The target is the bacterial large ribosomal subunit protein uL18: MAQNVRKRRWLRRKKKTAKKLRASERTRLVVYRSSKHMYAQLVDSASGRTITSLSTRSPSIRAGLKSTKDVTAARRVGEAIAQLALERDIREVDFNRNGFVFTGRVQAVADGAREGGLRF

The starting binder is an antibody Fv: VH: QVQLVQSGAEVKKPGASVKVSCRASGYTFTQQFMSWVRQAPGQGLEWMGWIYPKFDFDDYSQKLQGRVTMTTDTSTNTVYMELRTLQSDDTAVYYCARLLNDVTGSNYDLSLDVWGQGTTVTVSS VL: DVVMTQSPLSLPVTLGQPASISCRSSQSLVNDYGYNNLNWFQQGPGQSPRRLIYKASNRASGVPDRFSGSGSGTDFTLKISRVEAEDVGVYYCMQGLQYPLTFGGGTKVEIK

Predicted complex (target, then binder):
Amino acid sequence: MAQNVRKRRWLRRKKKTAKKLRASERTRLVVYRSSKHMYAQLVDSASGRTITSLSTRSPSIRAGLKSTKDVTAARRVGEAIAQLALERDIREVDFNRNGFVFTGRVQAVADGAREGGLRF
Amino acid sequence: QVQLVQSGAEVKKPGASVKVSCRASGYTFTQQFMSWVRQAPGQGLEWMGWIYPKFDFDDYSQKLQGRVTMTTDTSTNTVYMELRTLQSDDTAVYYCARLLNDVTGSNYDLSLDVWGQGTTVTVSS
Amino acid sequence: DVVMTQSPLSLPVTLGQPASISCRSSQSLVNDYGYNNLNWFQQGPGQSPRRLIYKASNRASGVPDRFSGSGSGTDFTLKISRVEAEDVGVYYCMQGLQYPLTFGGGTKVEIK
């Protein structure tokens, strides 16, 4: 009983440490939220360069949307950025909520990106 | 050495607008956020919002939404903050401050590492 | 919004003696990577704020080593090991975990 609890605690700590190390190596999926729009950016963590970005300001994202500031629009941003990542052979990202509370539109971007095939 | 240099003091009447400038030097202007913070006489610090010159992204505190607009001029590395429909309780020192938002590191940590000298805006009838 | 509470509001100190300022947040300031997003600023009389501490315990460039920050989660402390005359002013904590950025109410340090 006690040995199993101690082993499980040790394994959880080991996974957490490995996740932090891998996060420093992975592409960042960075979000930005404004009152009118939702933005997403893929950043190469080693160089700091923007790989690509898109937002609800893009015509391809806005097409058929009633609003650019709701969760439906944010989800479409997540799905689209995931497609752009997969086209570049990027399957794992570190989701960076960038100081925005992880609810509503920010969470919808994350949900859309996962549905689009990104792991994080 | 990073520097933020602001425009001079302003005296305005209620209902007017004010536009304060903040010129940045010593870093790549488009790679960092700029924030504005104000301080009414004898009071603490109040965060107003941010602008990100790289993508022309901006947002504002809920209290000021609709009255404040921030813009940039990347040719002069300058941020402008315009506050409209001024009232007497808008009397304050207005600071620009570089908002660090390091999206390339292993963490994110929002910090205001360099501050301008402040611009006193007085709203009186 | 994250509420930041500082104590004391006023801190008279004797030159050369230590000083300690407390800051409490309404929620944990630990981010997804395990870092505490707490900043300390110093504002001298008639001056703009200056960053002293970031990530709860890291001194900003050019800040004397008599300043130190500690704490985690919701409870944070700024210490001045030996107060000098130039240390007078108002000290603010600020959380950098999430928007809106919010400040403590300030602690005025003065020489008695």
């Amino acid at each position: 009983m006690a040995q199993n609890v101690r082993k499980r605690r040790w394994l959880r700590r080991k996974k957490k440490t490995a996740k932090k190390l891998r996060a420093s190596e992975r592409t960042r999926l960075v979000v930005y939220r404004s009152s009118k729009h939702m933005y997403a950016q893929l950043v190469d963590s080693a160089s700091g360069r923007t790989i690509t970005s898109l937002s609800t300001r893009s015509p391809s994202i806005r097409a058929g949307l009633k609003s650019t500031k709701d969760v439906t629009a944010a989800r479409r941003v997540g799905e689209a950025i995931a497609q752009l990542a997969l086209e570049r052979d990027i399957r794992e990202v570190d989701f960076n909520r960038n100081g925005f509370v992880f609810t509503g539109r920010v969470q919808a971007v994350a949900d859309g990106a996962r549905e689009g095939g990104l792991r994080f | 050495q990073v520097q933020l240099v602001q425009s001079g003091a302003e005296v305005k009447k209620p209902g007017a607008s004010v536009k304060v400038s903040c010129r940045a030097s010593g870093y790549t202007f488009t790679q960092q956020f700029m924030s504005w913070v104000r301080q009414a006489p004898g009071q603490g610090l109040e965060w107003m919002g941010w602008i990100y010159p790289k993508f022309d992204f901006d947002d504002y505190s809920q209290k000021l939404q609709g009255r404040v607009t921030m813009t940039t001029d990347t040719s002069t590395n300058t941020v402008y903050m315009e506050l409209r429909t001024l009232q007497s309780d808008d009397t304050a020192v207005y600071y620009c401050a570089r908002l660090l938002n390091d999206v390339t590191g292993s963490n994110y940590d929002l910090s205001l590492d360099v501050w301008g000298q402040g611009t006193t805006v007085t709203v009186s009838s | 919004d994250v509420v930041m509470t500082q104590s004391p509001l006023s801190l008279p100190v004797t030159l050369g003696q230590p000083a300690s300022i407390s800051c409490r947040s309404s929620q944990s300031l630990v981010n997804d990577y395990g870092y505490n997003n707490l900043n300390w600023f110093q504002q001298g009389p008639g001056q703009s704020p200056r960053r002293l501490i970031y990530k709860a315990s890291n001194r900003a460039s050019g800040v004397p080593d008599r300043f130190s920050g500690s704490g985690s989660g919701t409870d944070f402390t700024l210490k001045i090991s030996r107060v000098e005359a130039e240390d007078v002013g108002v000290y603010y904590c600020m959380q950098g975990l999430q928007y809106p950025l919010t400040f403590g109410g300030g602690t005025k340090v003065e020489i008695k």

The site centres on a sheet carrying the target's Tyr32, Tyr39 and Gln41, bordered by loops around Ser34 and from Arg97 to Val101. Binder residues always carry the word heavy or light, and all others belong to the target. Numbering runs sequentially along each chain. Every structure and binding change here is a computational prediction, not an observation. Each variant is compared with the parent sequence, meaning the best design up to that point.

Heavy Phe33 in CDR-H1 rests against Tyr32, and heavy Phe57 in CDR-H2 against Tyr32 and Tyr39. Does binding rise after heavy F33W + heavy F57Y? No, it is predicted to fall sharply. The variant cannot be placed reliably on the target. Both mutations add bulk near Tyr32, so crowding is plausible, but neither can be blamed individually.

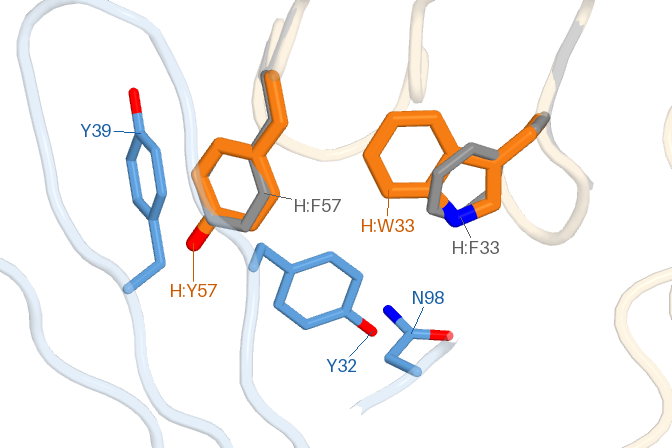
Heavy F33W + heavy F57Y is laid onto the parent's pose near Tyr32, Tyr39 and Asn98, with old side chains gray, new ones orange and target residues blue. Dashes in these pictures mark polar contacts in a single prediction; the text follows the consensus of the predictions, so the two can differ.

Heavy Tyr108 in CDR-H3 lies along Arg97 and hydrogen-bonds to it. Would heavy Y108G be a step backward? Yes, predicted binding worsens. No dependable pose emerges. Glycine gives up the ring and loosens the backbone, and in this parent sequence nothing seems to make up for that.

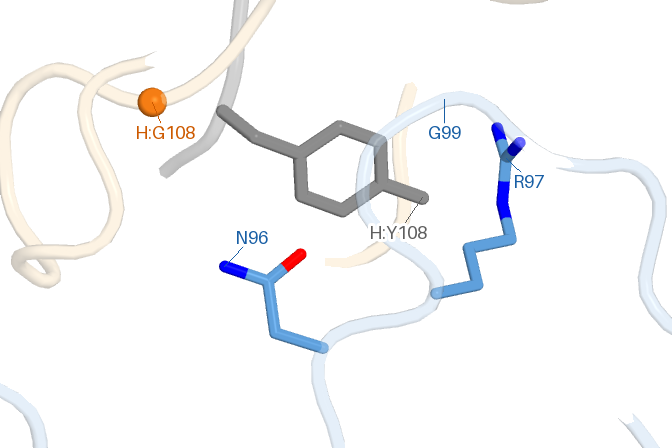
Heavy Y108G is shown with Asn96, Arg97 and Gly99.

Heavy Asp58 in CDR-H2 only grazes Ser34, while light Leu97 in CDR-L3 brushes Arg97 and Gly99. Does heavy D58Y + light L97I raise, lower or preserve binding? It lowers it greatly in the prediction. The binding arrangement becomes uncertain, and such faint original contacts do not explain the loss. Removing a charge or reshaping either loop could be responsible.

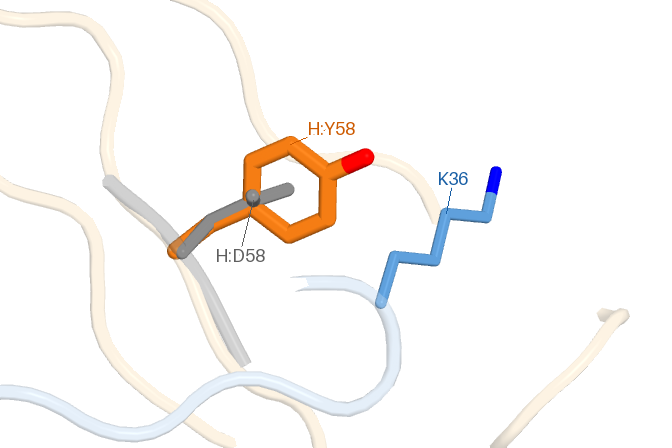
Heavy D58Y is laid onto the parent's pose near Lys36.

Heavy Phe55 in CDR-H2 sits against Gln41, Thr50 and Ser53. Which binds more strongly, heavy F55L or the parent sequence? The variant is predicted to be far stronger. The leucine settles against Tyr32 and Tyr39, trading polar neighbours for aromatic rings that probably suit a hydrophobic side chain better. Heavy Trp50 also reaches Arg33 and Ser34, and the backbone of heavy Asp56 hydrogen-bonds to Arg57. The gain comes despite heavy Asp59 and heavy Gln65 losing hydrogen bonds to Ser35, and heavy Tyr108 losing its packing against Arg97. Heavy F55L is carried forward.

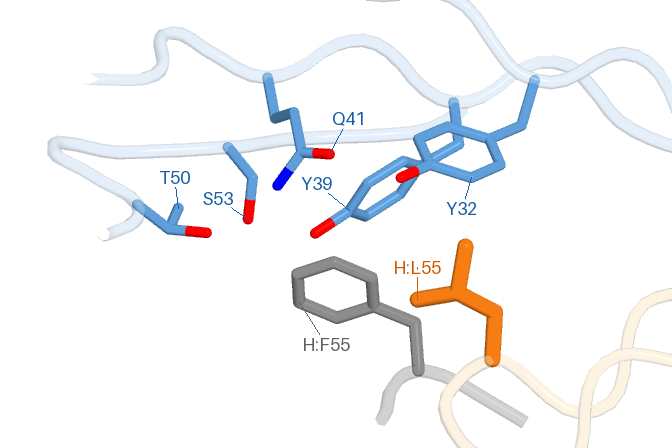
Heavy F55L is shown with Tyr32, Tyr39, Gln41, Thr50 and Ser53.

Heavy Leu55 now leans on those tyrosines, and light Leu97 still skims Arg97 and Gly99. So if we introduce heavy L55I + light L97V, does binding go down? Yes, it is expected to drop steeply. The prediction settles on no clear pose. Both new side chains branch right beside the backbone, which may spoil the fit or the loop shape, though their effects cannot be separated.

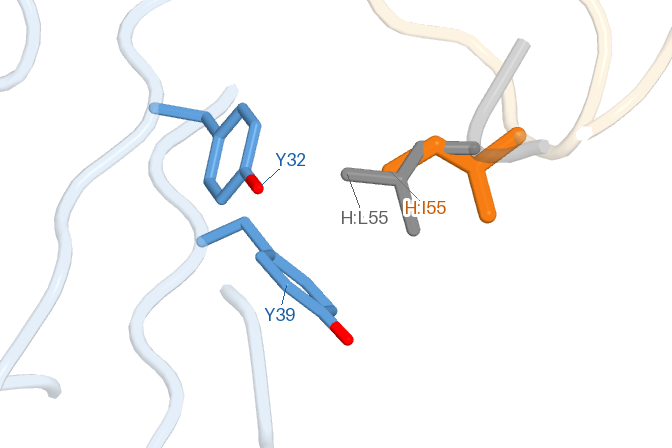
Heavy L55I is laid onto the parent's pose beside Tyr32 and Tyr39.

Heavy Asp102 in CDR-H3 has no lasting contact with the target. Is heavy D102Q tolerated without loss of affinity? No, much of the predicted affinity is lost. Yet the glutamine touches and hydrogen-bonds to Asn96 and Asn98, the latter through its backbone, while heavy Val103 reaches Tyr32 and heavy Leu110 reaches Gly99. Meanwhile, heavy Asp56 lets go of Arg57, and heavy Phe57 of Met38. Those losses, or the removal of a negative charge near a basic target, may outweigh the additions. New contacts alone do not make a better design.

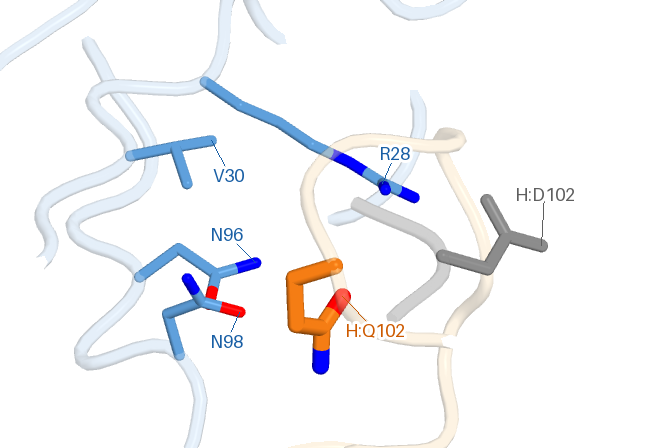
Heavy D102Q is shown with Arg28, Val30, Asn96 and Asn98.

Heavy Phe57 at this stage spreads across Tyr32, Ser34, His37, Met38, Tyr39 and Arg57, while heavy Gly105 in CDR-H3 just reaches Arg28. Does binding rise after heavy F57V + heavy G105T? No, the computed binding falls a long way. Valine keeps only Tyr32 and Tyr39, and the threonine's backbone hydrogen-bonds to Arg28. Heavy Lys54 and heavy Asp59 gain hydrogen bonds to Thr50 and the Ser35 backbone, but heavy Trp50 leaves Arg33 and Ser34, and heavy Leu55 leaves Tyr39. The cost could lie in that disturbed leucine or in replacing a flexible glycine, and the pair does not tell us which.

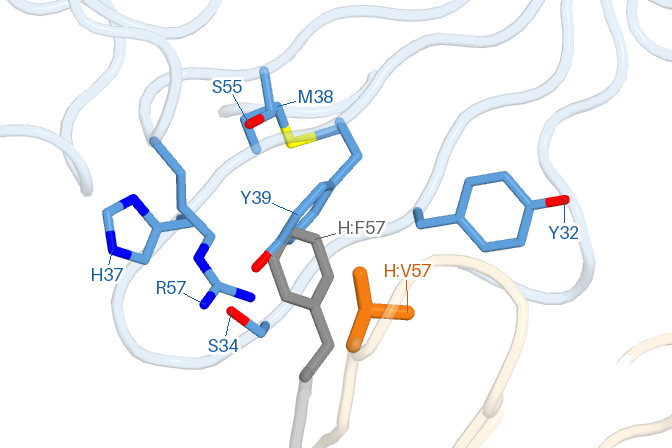
Heavy F57V is shown with Tyr32, Ser34, His37, Met38, Tyr39 and Arg57.

Heavy Asp59 in CDR-H2 forms a salt bridge with Arg33 and rests against Ser34. Would heavy D59S be a step backward? Yes, and a large one by the prediction. Serine makes only glancing contact with either residue, and heavy Trp50 loses Ser34. Shorter and uncharged, serine probably cannot stand in for a carboxylate here.

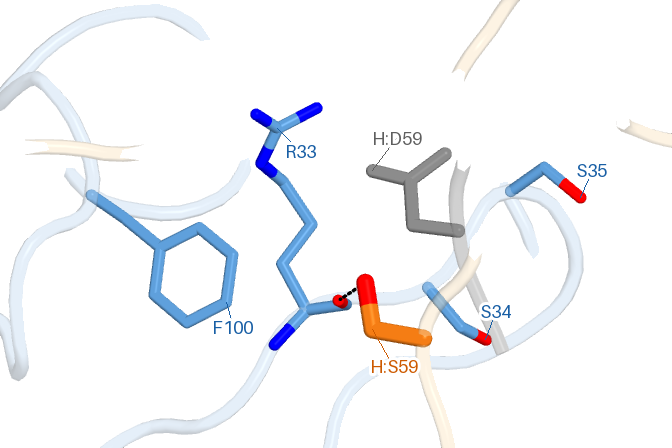
Heavy D59S is shown with Arg33, Ser34, Ser35 and Phe100.

Take the same aspartate, paired with Arg33 and touching Ser34. Does heavy D59Y raise, lower or preserve binding? It lowers predicted binding severely. No trustworthy pose is found. With both a small and a large neutral replacement faring badly, the likely requirement is aspartate's compact negative charge.

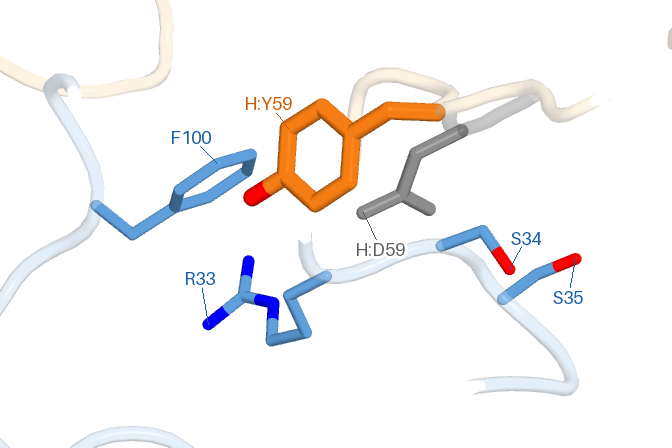
Heavy D59Y is laid onto the parent's pose near Arg33, Ser34, Ser35 and Phe100.

In CDR-H3, heavy Asn101 hydrogen-bonds to Asn98, and heavy Gly105 lies at the edge of Arg28. Which binds more strongly, heavy N101Q + heavy G105Y or the parent sequence? The parent sequence, by a wide predicted margin. The variant's position on the target is unresolved. A longer amide might overshoot Asn98, or a ring might not fit where glycine sat. Both variants that replace this glycine lose, but each carries another mutation.

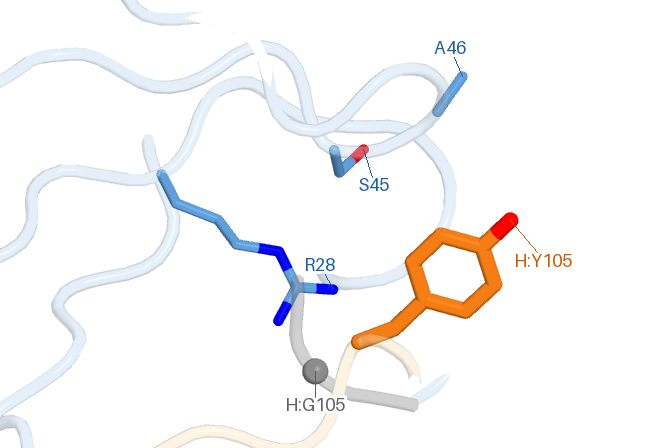
Heavy G105Y is laid onto the parent's pose near Arg28, Ser45 and Ala46.

Light Tyr33 in CDR-L1 nestles against Ala23 and Arg28 and hydrogen-bonds to Asp94. So if we introduce light Y33R, does binding go down? Yes, it drops in the prediction. Arginine might seem a natural partner for Asp94, but it merely brushes Ala23, and heavy Trp50 also loses Ser34. The tyrosine probably fits because it offers both a flat surface and a hydroxyl, without bringing a positive charge near Arg28.

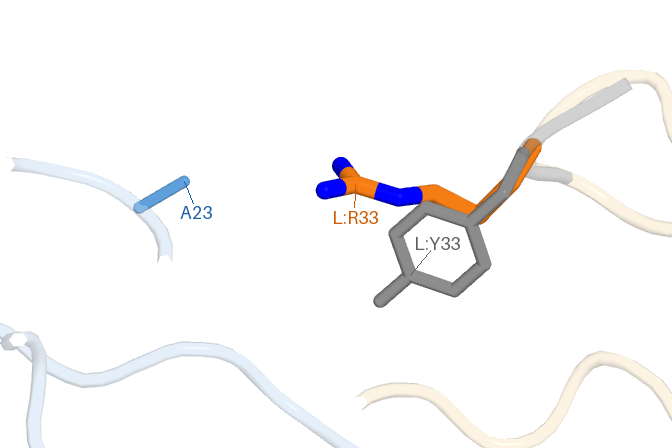
Light Y33R is shown beside Ala23, with the parent binder laid onto the variant's pose.

Return to heavy Leu55, seated against Tyr32 and Tyr39. Is heavy L55M tolerated without loss of affinity? No, predicted affinity declines. Methionine holds Tyr39 but not Tyr32, while heavy Trp50 loses Arg33 and Ser34 and heavy Phe57 loses Met38. Hydrophobicity alone seems insufficient, and leucine's forked shape may be what engages both rings.

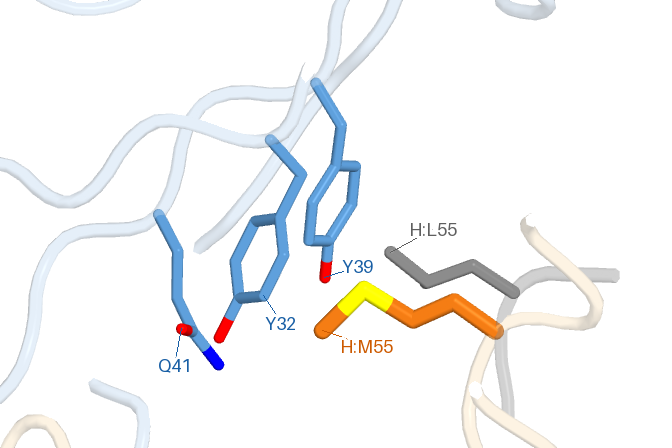
Heavy L55M is shown with Tyr32, Tyr39 and Gln41.

Heavy Phe33 still touches Tyr32, and heavy Phe57 still covers Tyr32, Ser34, His37 through Tyr39, and Arg57. Does binding rise after heavy F33M + heavy F57A? Yes, it is predicted to rise. Methionine keeps Tyr32, while alanine touches only Tyr39. Heavy Asp56 gains a salt bridge with Arg57, and heavy Asp59 hydrogen-bonds to the side chain and backbone of Ser35. Heavy Trp50 gives up Arg33 and Ser34, and heavy Asp58 loses a backbone hydrogen bond to Ser35. Less bulk may let the acidic loop settle against its polar partners. Valine at heavy position 57 lost with a different companion, so the credit belongs to this pair and not to smallness alone. Both mutations are carried forward.

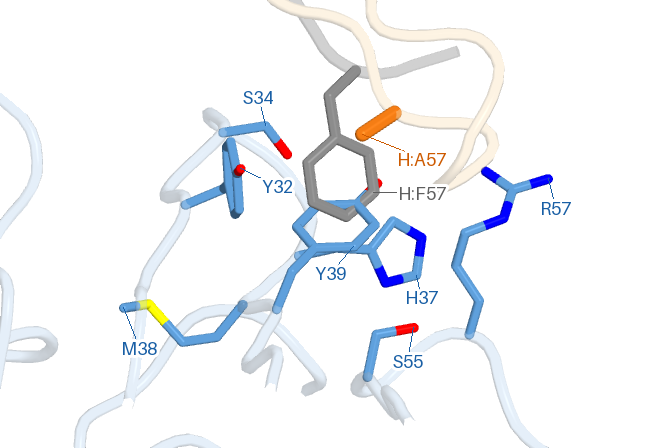
Heavy F57A is shown with Tyr32, Ser34, His37, Met38, Tyr39 and Arg57.

Heavy Ala57 now sits against Tyr39. Would heavy A57D be a step backward? Yes, predicted binding worsens drastically. The variant has no well-defined pose. Pressing a carboxylate against an aromatic ring, in a loop already rich in aspartates, is probably costly even on a basic target.

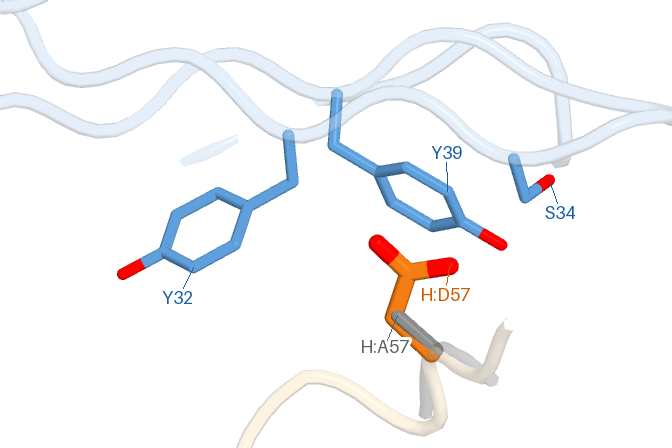
Heavy A57D is laid onto the parent's pose near Tyr32, Ser34 and Tyr39.

In the current parent sequence, heavy Tyr108 lies across Asn96, Arg97 and Asn98 and hydrogen-bonds to Arg97. Does heavy Y108G raise, lower or preserve binding here? It raises it, according to the prediction. Glycine makes no steady contact, and heavy Thr104 leaves Gly48. However, heavy Asn101 gains a hydrogen bond to Tyr32, heavy Asp102 gains one to Asn96, and light Asp32 meets Lys19. Removing the ring may let CDR-H3 reseat itself. The same mutation hurt the starting design, so its benefit apparently depends on the changes since made in CDR-H1 and CDR-H2. It is carried forward.

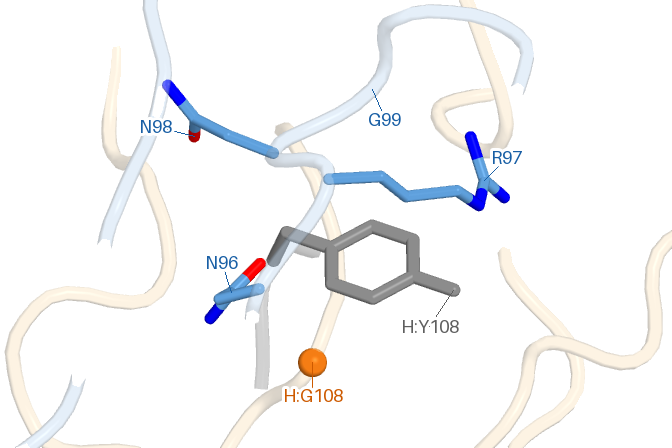
Heavy Y108G is shown with Asn96, Arg97, Asn98 and Gly99.

The best design overall carries heavy F33M + heavy F55L + heavy F57A + heavy Y108G. It has a confidently modelled interface and is predicted to bind far more strongly than the starting binder.

Its sequence is: VH: QVQLVQSGAEVKKPGASVKVSCRASGYTFTQQMMSWVRQAPGQGLEWMGWIYPKLDADDYSQKLQGRVTMTTDTSTNTVYMELRTLQSDDTAVYYCARLLNDVTGSNGDLSLDVWGQGTTVTVSS VL: DVVMTQSPLSLPVTLGQPASISCRSSQSLVNDYGYNNLNWFQQGPGQSPRRLIYKASNRASGVPDRFSGSGSGTDFTLKISRVEAEDVGVYYCMQGLQYPLTFGGGTKVEIK

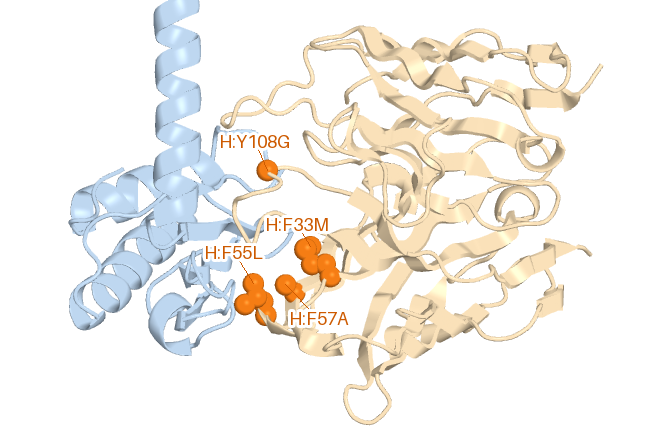
The final complex shows the target in pale blue and the binder in pale orange, with side chains that differ from the start as orange spheres.

What, then, does this target want? The predictions favor modest hydrophobic side chains on Tyr32 and Tyr39: leucine at heavy 55, with methionine at heavy 33 and alanine at heavy 57 as a pair, alongside heavy Trp50 and heavy Tyr52. Around that patch they favor aspartates, with heavy Asp56 and heavy Asp58 facing Arg57 and heavy Asp59 at Ser34 and Ser35. In CDR-H3 they favor short polar residues, heavy Asn101 and heavy Asp102, toward Asn98 and Asn96. Light Tyr33 suits Asp94 and the neighbouring helix, while light Tyr99, never varied, holds Gly99 and Phe100.

The predictions disfavor neutral replacements for heavy Asp59 or heavy Asp102, an acid at heavy 57, arginine at light 33 and, less certainly, extra bulk around Tyr32 or at heavy 105. They favor glycine at heavy 108 only once the other heavy loops have been remodelled.